The target is an SGNH hydrolase-type esterase domain-containing protein from a Gammaproteobacteria bacterium, and the sequence shown may be one domain of it. The site is a largely hydrophobic strand with its neighbouring helices and loops. A 64-residue minibinder pairs its first strand with that target strand and lays a helix alongside. All structures and binding effects described here are computed, not measured.

Target sequence: MKSSTLACRGTPAPGGLARLPALLGAHRPAIVIIELGGNDGLRGQAVENLRENLRAMIELTRESGATPILTGIQIPPNYGPAYTEALANTYPELSRQLGVPLVGFLMEDVALNEELMQSDGIHPNARGNAVMMENVWMVLVELL

Starting binder: QFLFGPFGDGRMFFIDTKRGTVTLIRPNDDDDDENAKVFSRLLQRRLRRYFSRTYGDEFDDDDQ

Predicted complex (target, then binder):
Amino acid sequence: MKSSTLACRGTPAPGGLARLPALLGAHRPAIVIIELGGNDGLRGQAVENLRENLRAMIELTRESGATPILTGIQIPPNYGPAYTEALANTYPELSRQLGVPLVGFLMEDVALNEELMQSDGIHPNARGNAVMMENVWMVLVELL
Amino acid sequence: QFLFGPFGDGRMFFIDTKRGTVTLIRPNDDDDDENAKVFSRLLQRRLRRYFSRTYGDEFDDDDQ
Repeated sequence: MKSSTLACRGTPAPGGLARLPALLGAHRPAIVIIELGGNDGLRGQAVENLRENLRAMIELTRESGATPILTGIQIPPNYGPAYTEALANTYPELSRQLGVPLVGFLMEDVALNEELMQSDGIHPNARGNAVMMENVWMVLVELL
Repeated sequence: QFLFGPFGDGRMFFIDTKRGTVTLIRPNDDDDDENAKVFSRLLQRRLRRYFSRTYGDEFDDDDQ
């Protein structure tokens, strides 16, 4: 089987967490949009590890004086429905528990429309990115 | 199937609400994110438009 579509040595979520304190100090943002967990899910990493990393990033963001926004992520059902559901539920659960604004499934309107996707079936094209940006905007504007 | 803009690698977008700017934060200086750059640019333009309407002069046309 040729898995070149998803074969990428991306950096896992722990790398983002380790760098976050210095980045917050250097940039002093007012709002931080956190998009993490897709590669972790595609690699089958334990959902609890992702949850702990996201929680820590949310806490660090708030401690710096910034407001975090989470983006919801779903993955293909390659690892079965229980894993897929657990991953997808992580984001609304954290949002509810910690009071963090959530952009729901970021790609919901895009991923099901092949005219908004590139030929790899993974990345949106330019029109898809515009739809995705609007989904984020609807949450972000309420915090401005 | 799945997607993203700039996700899955520890990517974040930092927003400065006083300047109306968006900074794409990558976990590494890799070549993997033309899509994240497109998304970041779209968000930057939207944010700039919002601040221009709300606060006025901070978002005049660049370079005089």

Each mutant of the binder is made from the best design so far and compared with it.

Problem: What follows from L to F at position 3, F to N at position 14 and P to E at position 27?

Solution: Predicted affinity falls sharply. On the binder's first strand, F14 touches target L20, L23, L24, H27, P29 and V32, while asparagine keeps only P29. In the loops, binder position 3 moves from target M107 to I122, and binder E27 forms a salt bridge with target R19. The binder shifts and loses strand hydrogen bonds. Lost hydrophobic packing is a likely cause.

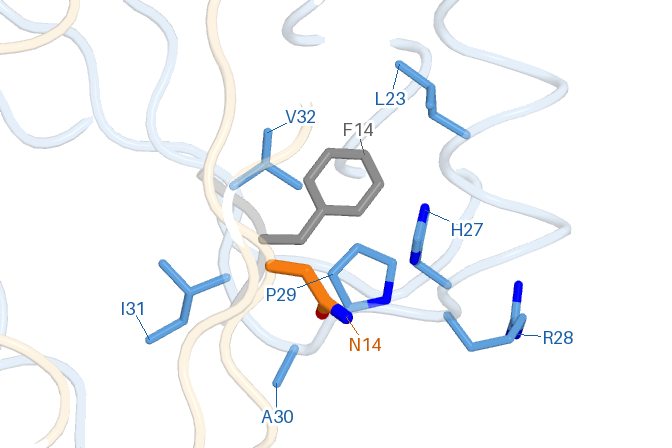
F (gray) to N (orange) at position 14, with target residues including L23, H27, P29 and V32 in blue. Here and below, any dashes link polar atoms that lie close in one sampled model; the description keeps to bonds found in a majority of the models.

Problem: What does F to L at position 51 do?

Solution: Predicted binding is improved, and the mutation is carried forward. This helix residue only grazes target L144 as phenylalanine and has no lasting contact as leucine. Binder F4 gains target G38 and L42, so the benefit may be indirect.

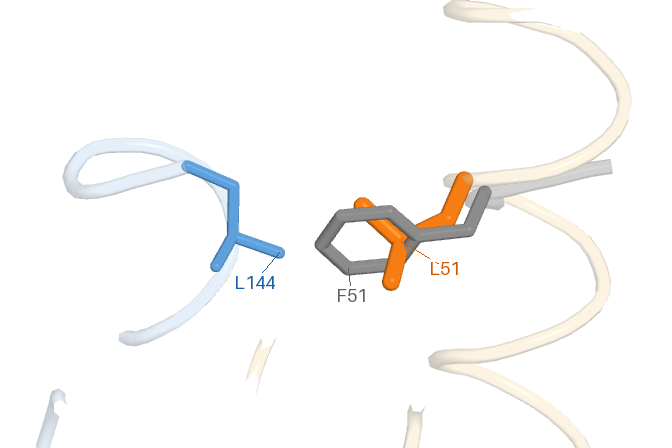
F to L at position 51, beside target L144.

Problem: How does L to F at position 3 fare alone?

Solution: Predicted binding is essentially unchanged, so leucine stays. The loop residue trades a glancing contact with target Q74 for packing against M107, to no evident benefit.

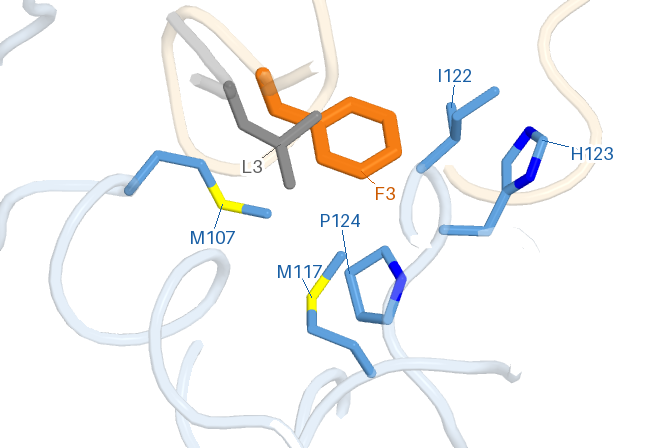
L to F at position 3, near target M107, M117 and I122.

Problem: What happens with F to V at position 14?

Solution: Predicted affinity falls. Valine keeps target H27, P29 and V32 but loses L20, L23 and L24. It is hydrophobic, yet apparently too short to reach these helical leucines.

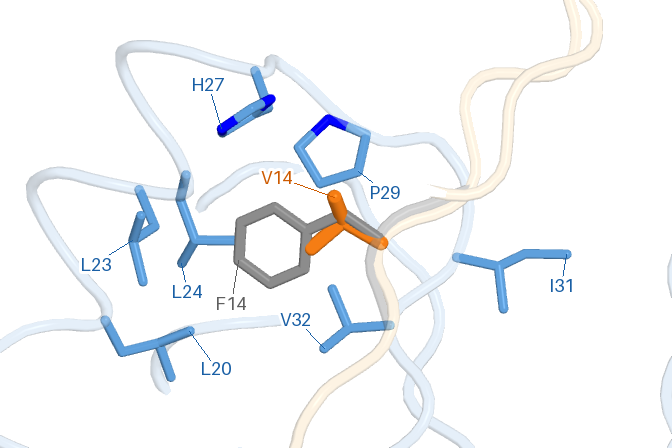
F to V at position 14, among target L20, L23, L24 and H27.

Problem: What about F to M at position 13?

Solution: Predicted affinity holds about level, and the mutant is set aside. Side-chain packing against target I33 disappears, but the backbone hydrogen bond to it survives, suggesting that this strand position works mainly through its backbone.

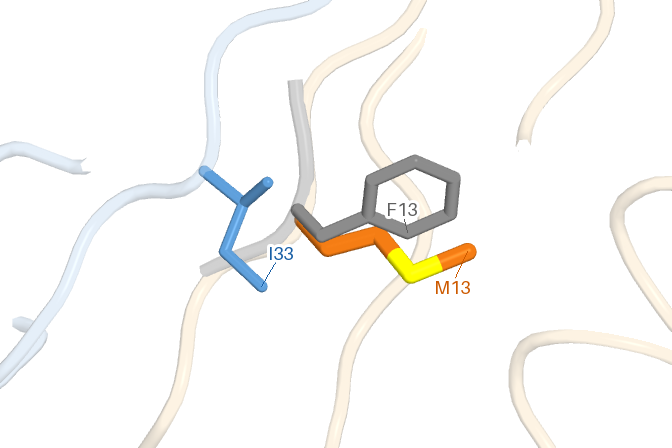
F to M at position 13, beside target I33.

Problem: What comes of F to Y at positions 2 and 14, with I to V at position 15?

Solution: Predicted binding is reduced. Binder Y14 loses target L20 and L23, perhaps because its hydroxyl suits leucines poorly. Its shortened strand neighbour V15 loses target I33 and L140, and either loss could matter. Loop position 2 has no stable contact in either form.

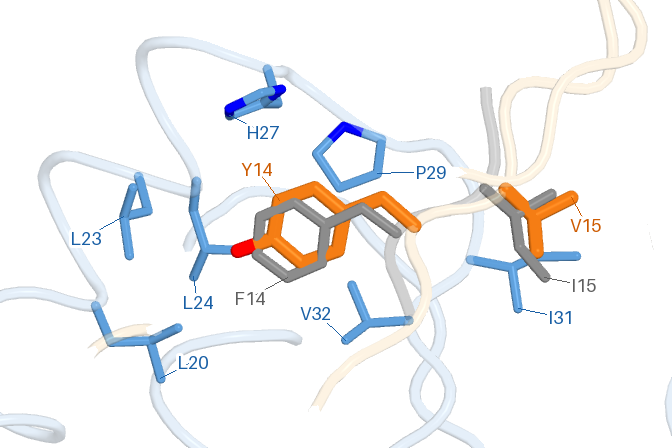
F to Y at position 14 and I to V at position 15, near target L24, H27 and I31.

Problem: How do L to F at position 3, M to A at position 12 and R to P at position 26 combine?

Solution: Predicted affinity hardly moves, and none is kept. The binder's strand residue 12 gives up packing against target L20, V32 and M57. In the loops, binder F3 gains target F105, A111 and L112, and binder P26 meets target G16, possibly compensating.

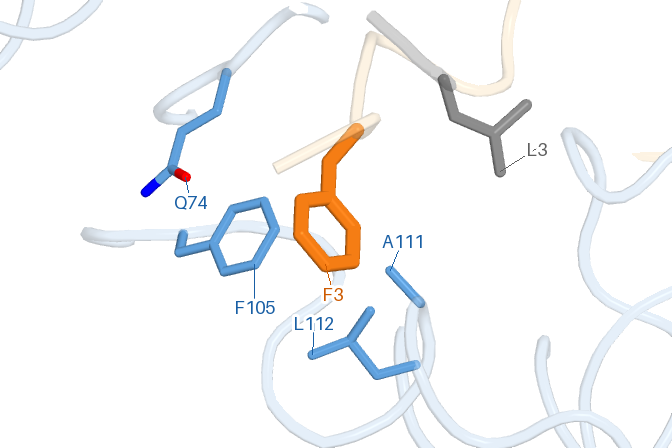
L to F at position 3, with the old binder overlaid on the new pose, near target F105, A111 and L112.

Problem: What does D to Y at position 9 do?

Solution: Predicted binding is about the same, so aspartate stays. The loop contact moves from target N39 to L36, and the negative charge seems dispensable.

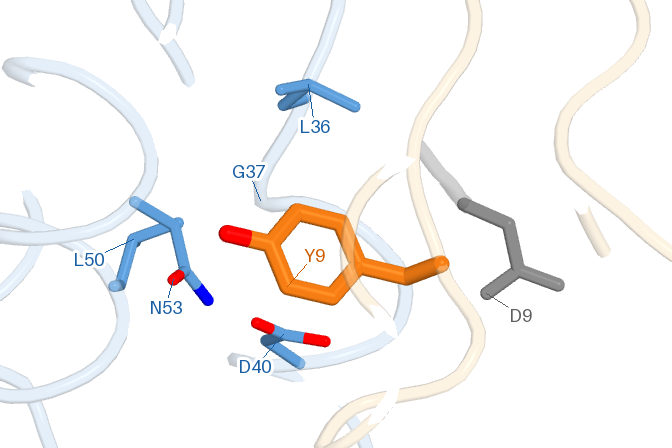
D to Y at position 9, overlaid near target L36, G37 and D40.

Problem: And P to W at position 6?

Solution: There is little change in predicted affinity, and proline stays. Tryptophan keeps target E35 and M132 and exchanges L106 for F105 and V136. This loop position appears to accept bulk without profiting from it.

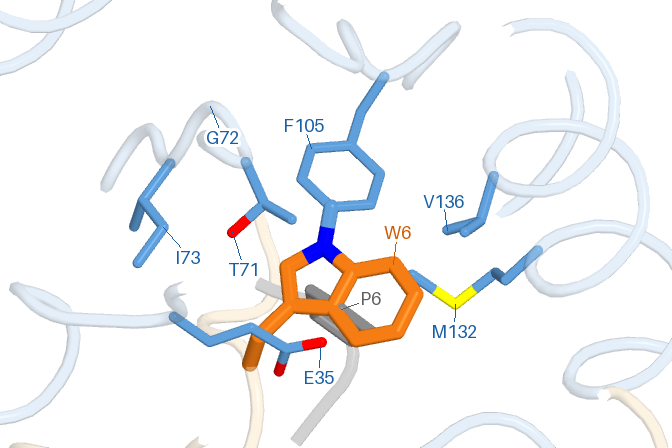
P to W at position 6, among target E35, F105, M132 and V136.

Problem: What follows from I to V at position 15, T to F at position 17 and Y to F at position 50?

Solution: Predicted affinity drops. Binder F17, in a loop, adds target I31 and L144, while helical F50 on the binder retains target W137, V141 and L144. Binder V15 again loses target I33 and L140, making it a suspect, though it is not tested alone.

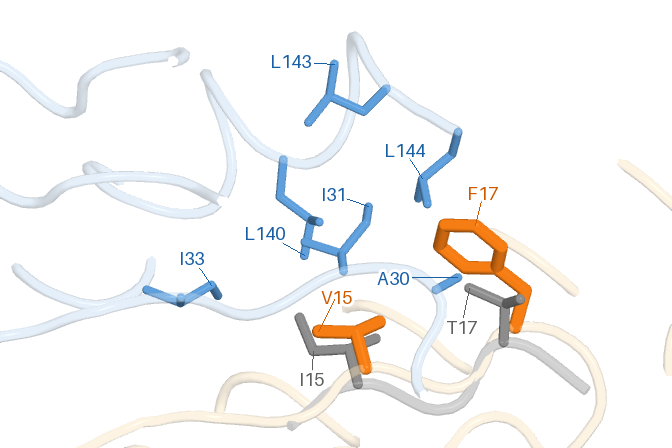
I to V at position 15 and T to F at position 17, near target I31, I33 and L144.

Problem: What about G to P at position 8, M to A at position 12 and R to P at position 26?

Solution: Predicted binding is roughly unchanged, and the mutant is dropped. In the loops, binder P8 only brushes target N39, and the backbone of binder P26 hydrogen-bonds to target R19. Alanine again sheds methionine's packing with no clear net cost.

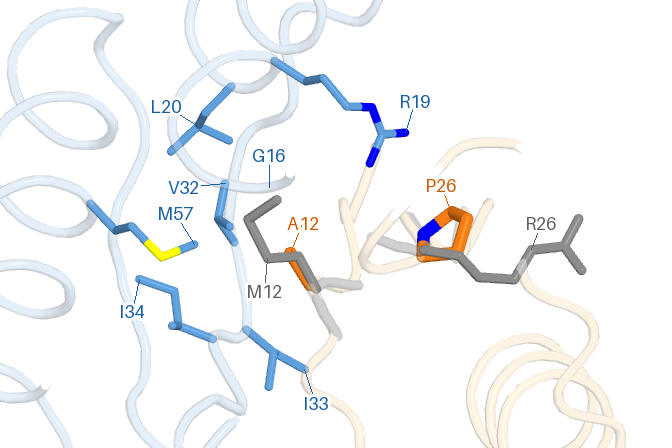
M to A at position 12 and R to P at position 26, near target R19, L20, V32 and M57.

Problem: How does a mutant with F to L at position 4, F to Y at position 14 and L to M at position 43 fare?

Solution: Predicted binding is greatly reduced. The binder shifts, its Y14 holds only target H27, and its loop residue 4 loses target G38, L42 and Q74. On the binder helix, M43 adds target W137, evidently too little to compensate.

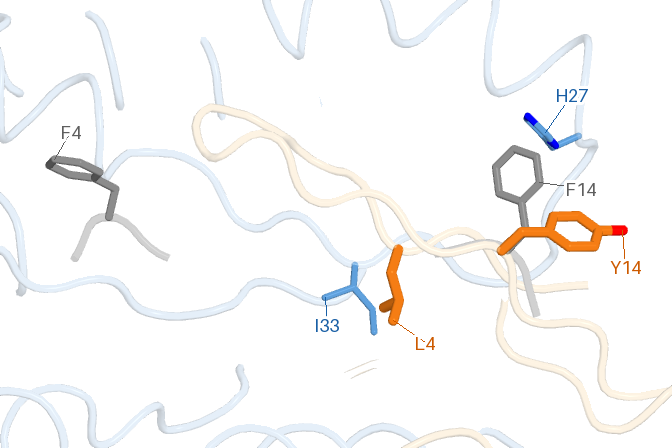
F to Y at position 14 and F to L at position 4, overlaid with target H27 and I33.

Problem: What does F to I at position 4 do?

Solution: Predicted affinity stays near its previous level, and phenylalanine remains. Isoleucine leaves target G38, L42 and Q74 for M107, A111, M117 and I122, suggesting that this loop can use alternative hydrophobic patches.

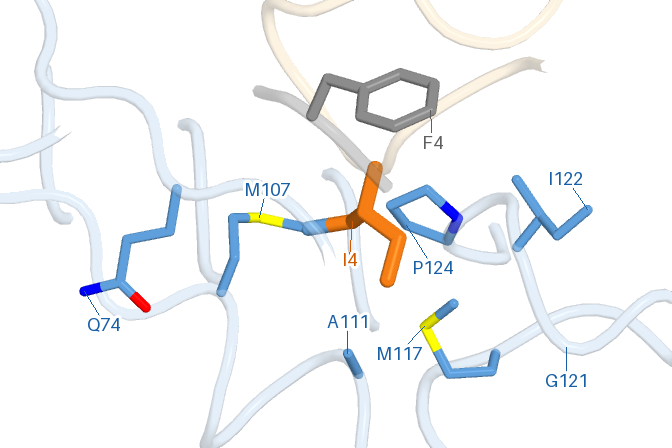
F to I at position 4, among target M107, A111, M117 and I122.

Problem: What comes of L to F at position 3, R to V at position 11 and D to P at position 29?

Solution: Predicted affinity rises, and all three are carried forward. Binder F3 rests against target A111 and L112. Binder V11, a residue type suited to strands, keeps its pairing with target E35 and adds a backbone hydrogen bond to it. Binder P29 gives up a salt bridge with target R19 but may stiffen its loop. Since the position 3 mutation alone makes little difference, the other mutations or the combination probably matter.

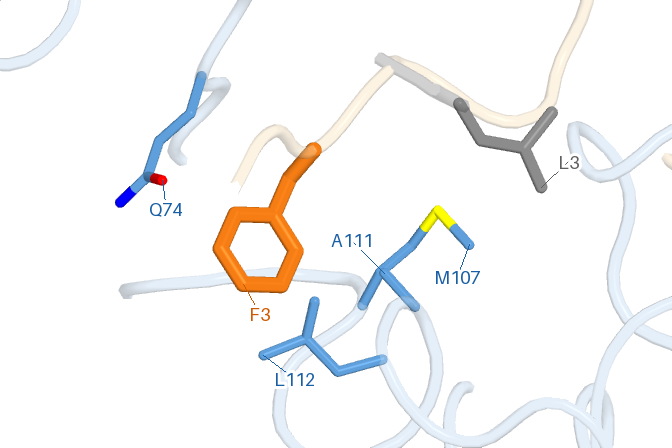
L to F at position 3, overlaid near target Q74, M107, A111 and L112.

Problem: What happens with F to Y at position 14, F to M at position 39 and L to F at position 43?

Solution: Predicted affinity falls steeply. The binder moves, and its Y14 retains only target H27. On the binder helix, M39 trades target M132 and V136 for N129, while binder F43 picks up target V136. Both strand and helix changes could contribute.

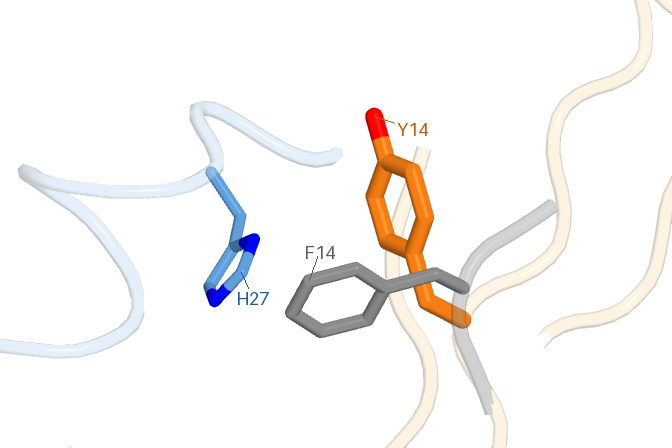
F to Y at position 14, overlaid beside target H27.

Problem: How do M to A at position 12, F to Y at position 14 and N to D at position 28 combine?

Solution: The loss in predicted binding is large. The binder is displaced, with its A12 stripped of packing, its Y14 confined to target H27 and its loop residue D28 without a steady partner. Alanine is tolerated in earlier mutants, which points toward tyrosine.

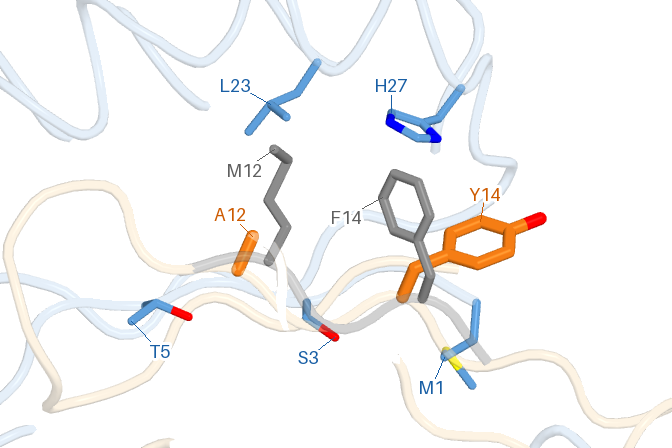
F to Y at position 14 and M to A at position 12, overlaid near target S3, T5 and H27.

Problem: What about F to Y at position 3, P to F at position 27 and Y to R at position 55?

Solution: Predicted binding is much the same, and none is kept. Binder F27 gains target L17 and M57, binder Y3 leaves target A111 and L112 for I122, and binder R55, on the helix, loses a hydrogen bond to target L144. Gains and losses may cancel.

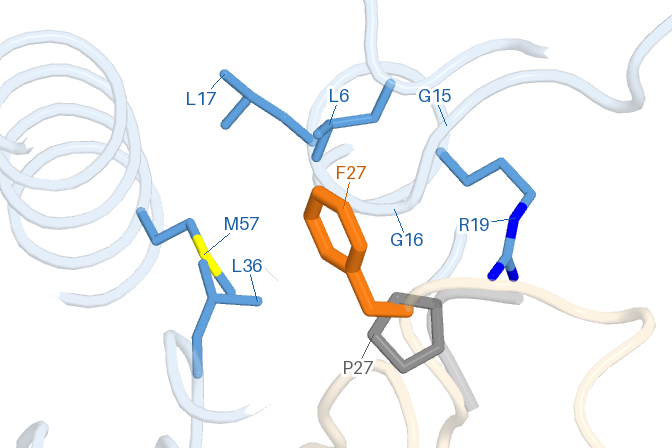
P to F at position 27, among target G16, L17, L36 and M57.

Problem: What does D to L at position 57 do?

Solution: Predicted affinity is practically unaffected, so aspartate stays. Neither side chain makes a lasting target contact from this loop.

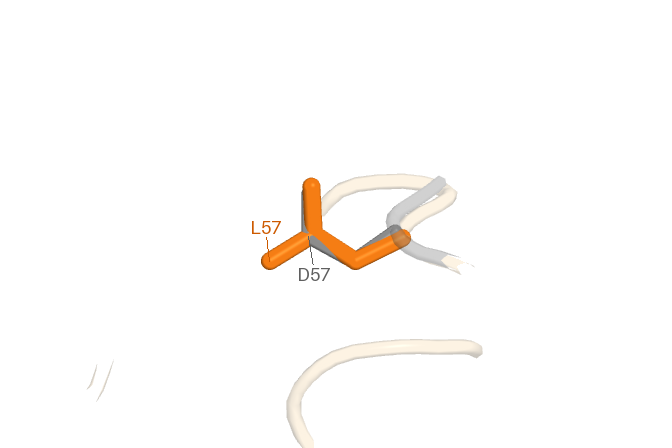
D to L at position 57, with no target residue close enough to draw.

Problem: What follows from Q to L at position 1, F to K at position 14 and L to W at position 43?

Solution: Predicted binding is severely reduced. The binder sits differently, its first residue loses target L112, and its K14 merely skims target S4, T5 and H27, although its W43 adds target V136 and W137. A charged lysine plausibly cannot replace a ring among leucines.

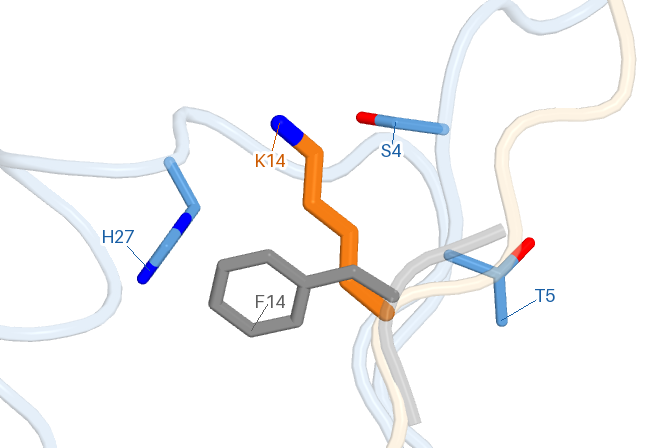
F to K at position 14, overlaid near target S4, T5 and H27.

The best design overall combines L to F at position 3, R to V at position 11, D to P at position 29 and F to L at position 51. Its predicted binding is greatly improved over the start, and its interface is modelled with confidence.

Final binder: QFFFGPFGDGVMFFIDTKRGTVTLIRPNPDDDDENAKVFSRLLQRRLRRYLSRTYGDEFDDDDQ

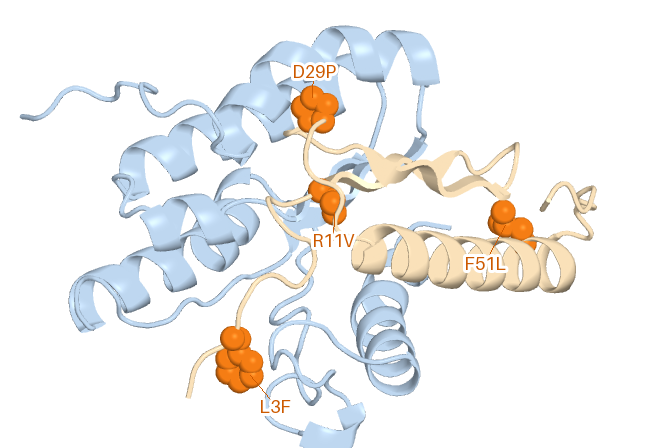
The final complex, with the target pale blue, the binder pale orange and side chains that differ from the start as orange spheres.

The predictions favor a binder strand whose positions 11, 13 and 15 pair with the target backbone from A30 to E35. Above all, they favor phenylalanine at binder position 14, against target L20, L23 and L24. Every mutant with a smaller, more polar or charged residue there fares worse, though only valine is tested alone. Isoleucine looks safer than valine at binder position 15.

On the binder helix, the favored design keeps bulky, mostly hydrophobic F39, L43 and Y50 along target M132 to L144, with a salt bridge from binder R46 to target E134. The predictions also favor leucine at binder position 51, and binder F3, V11 and P29 as a set. Extra bulk at binder loop positions 6 and 9 brings no predicted gain, and the main thing to avoid is disturbing the packing around binder F14.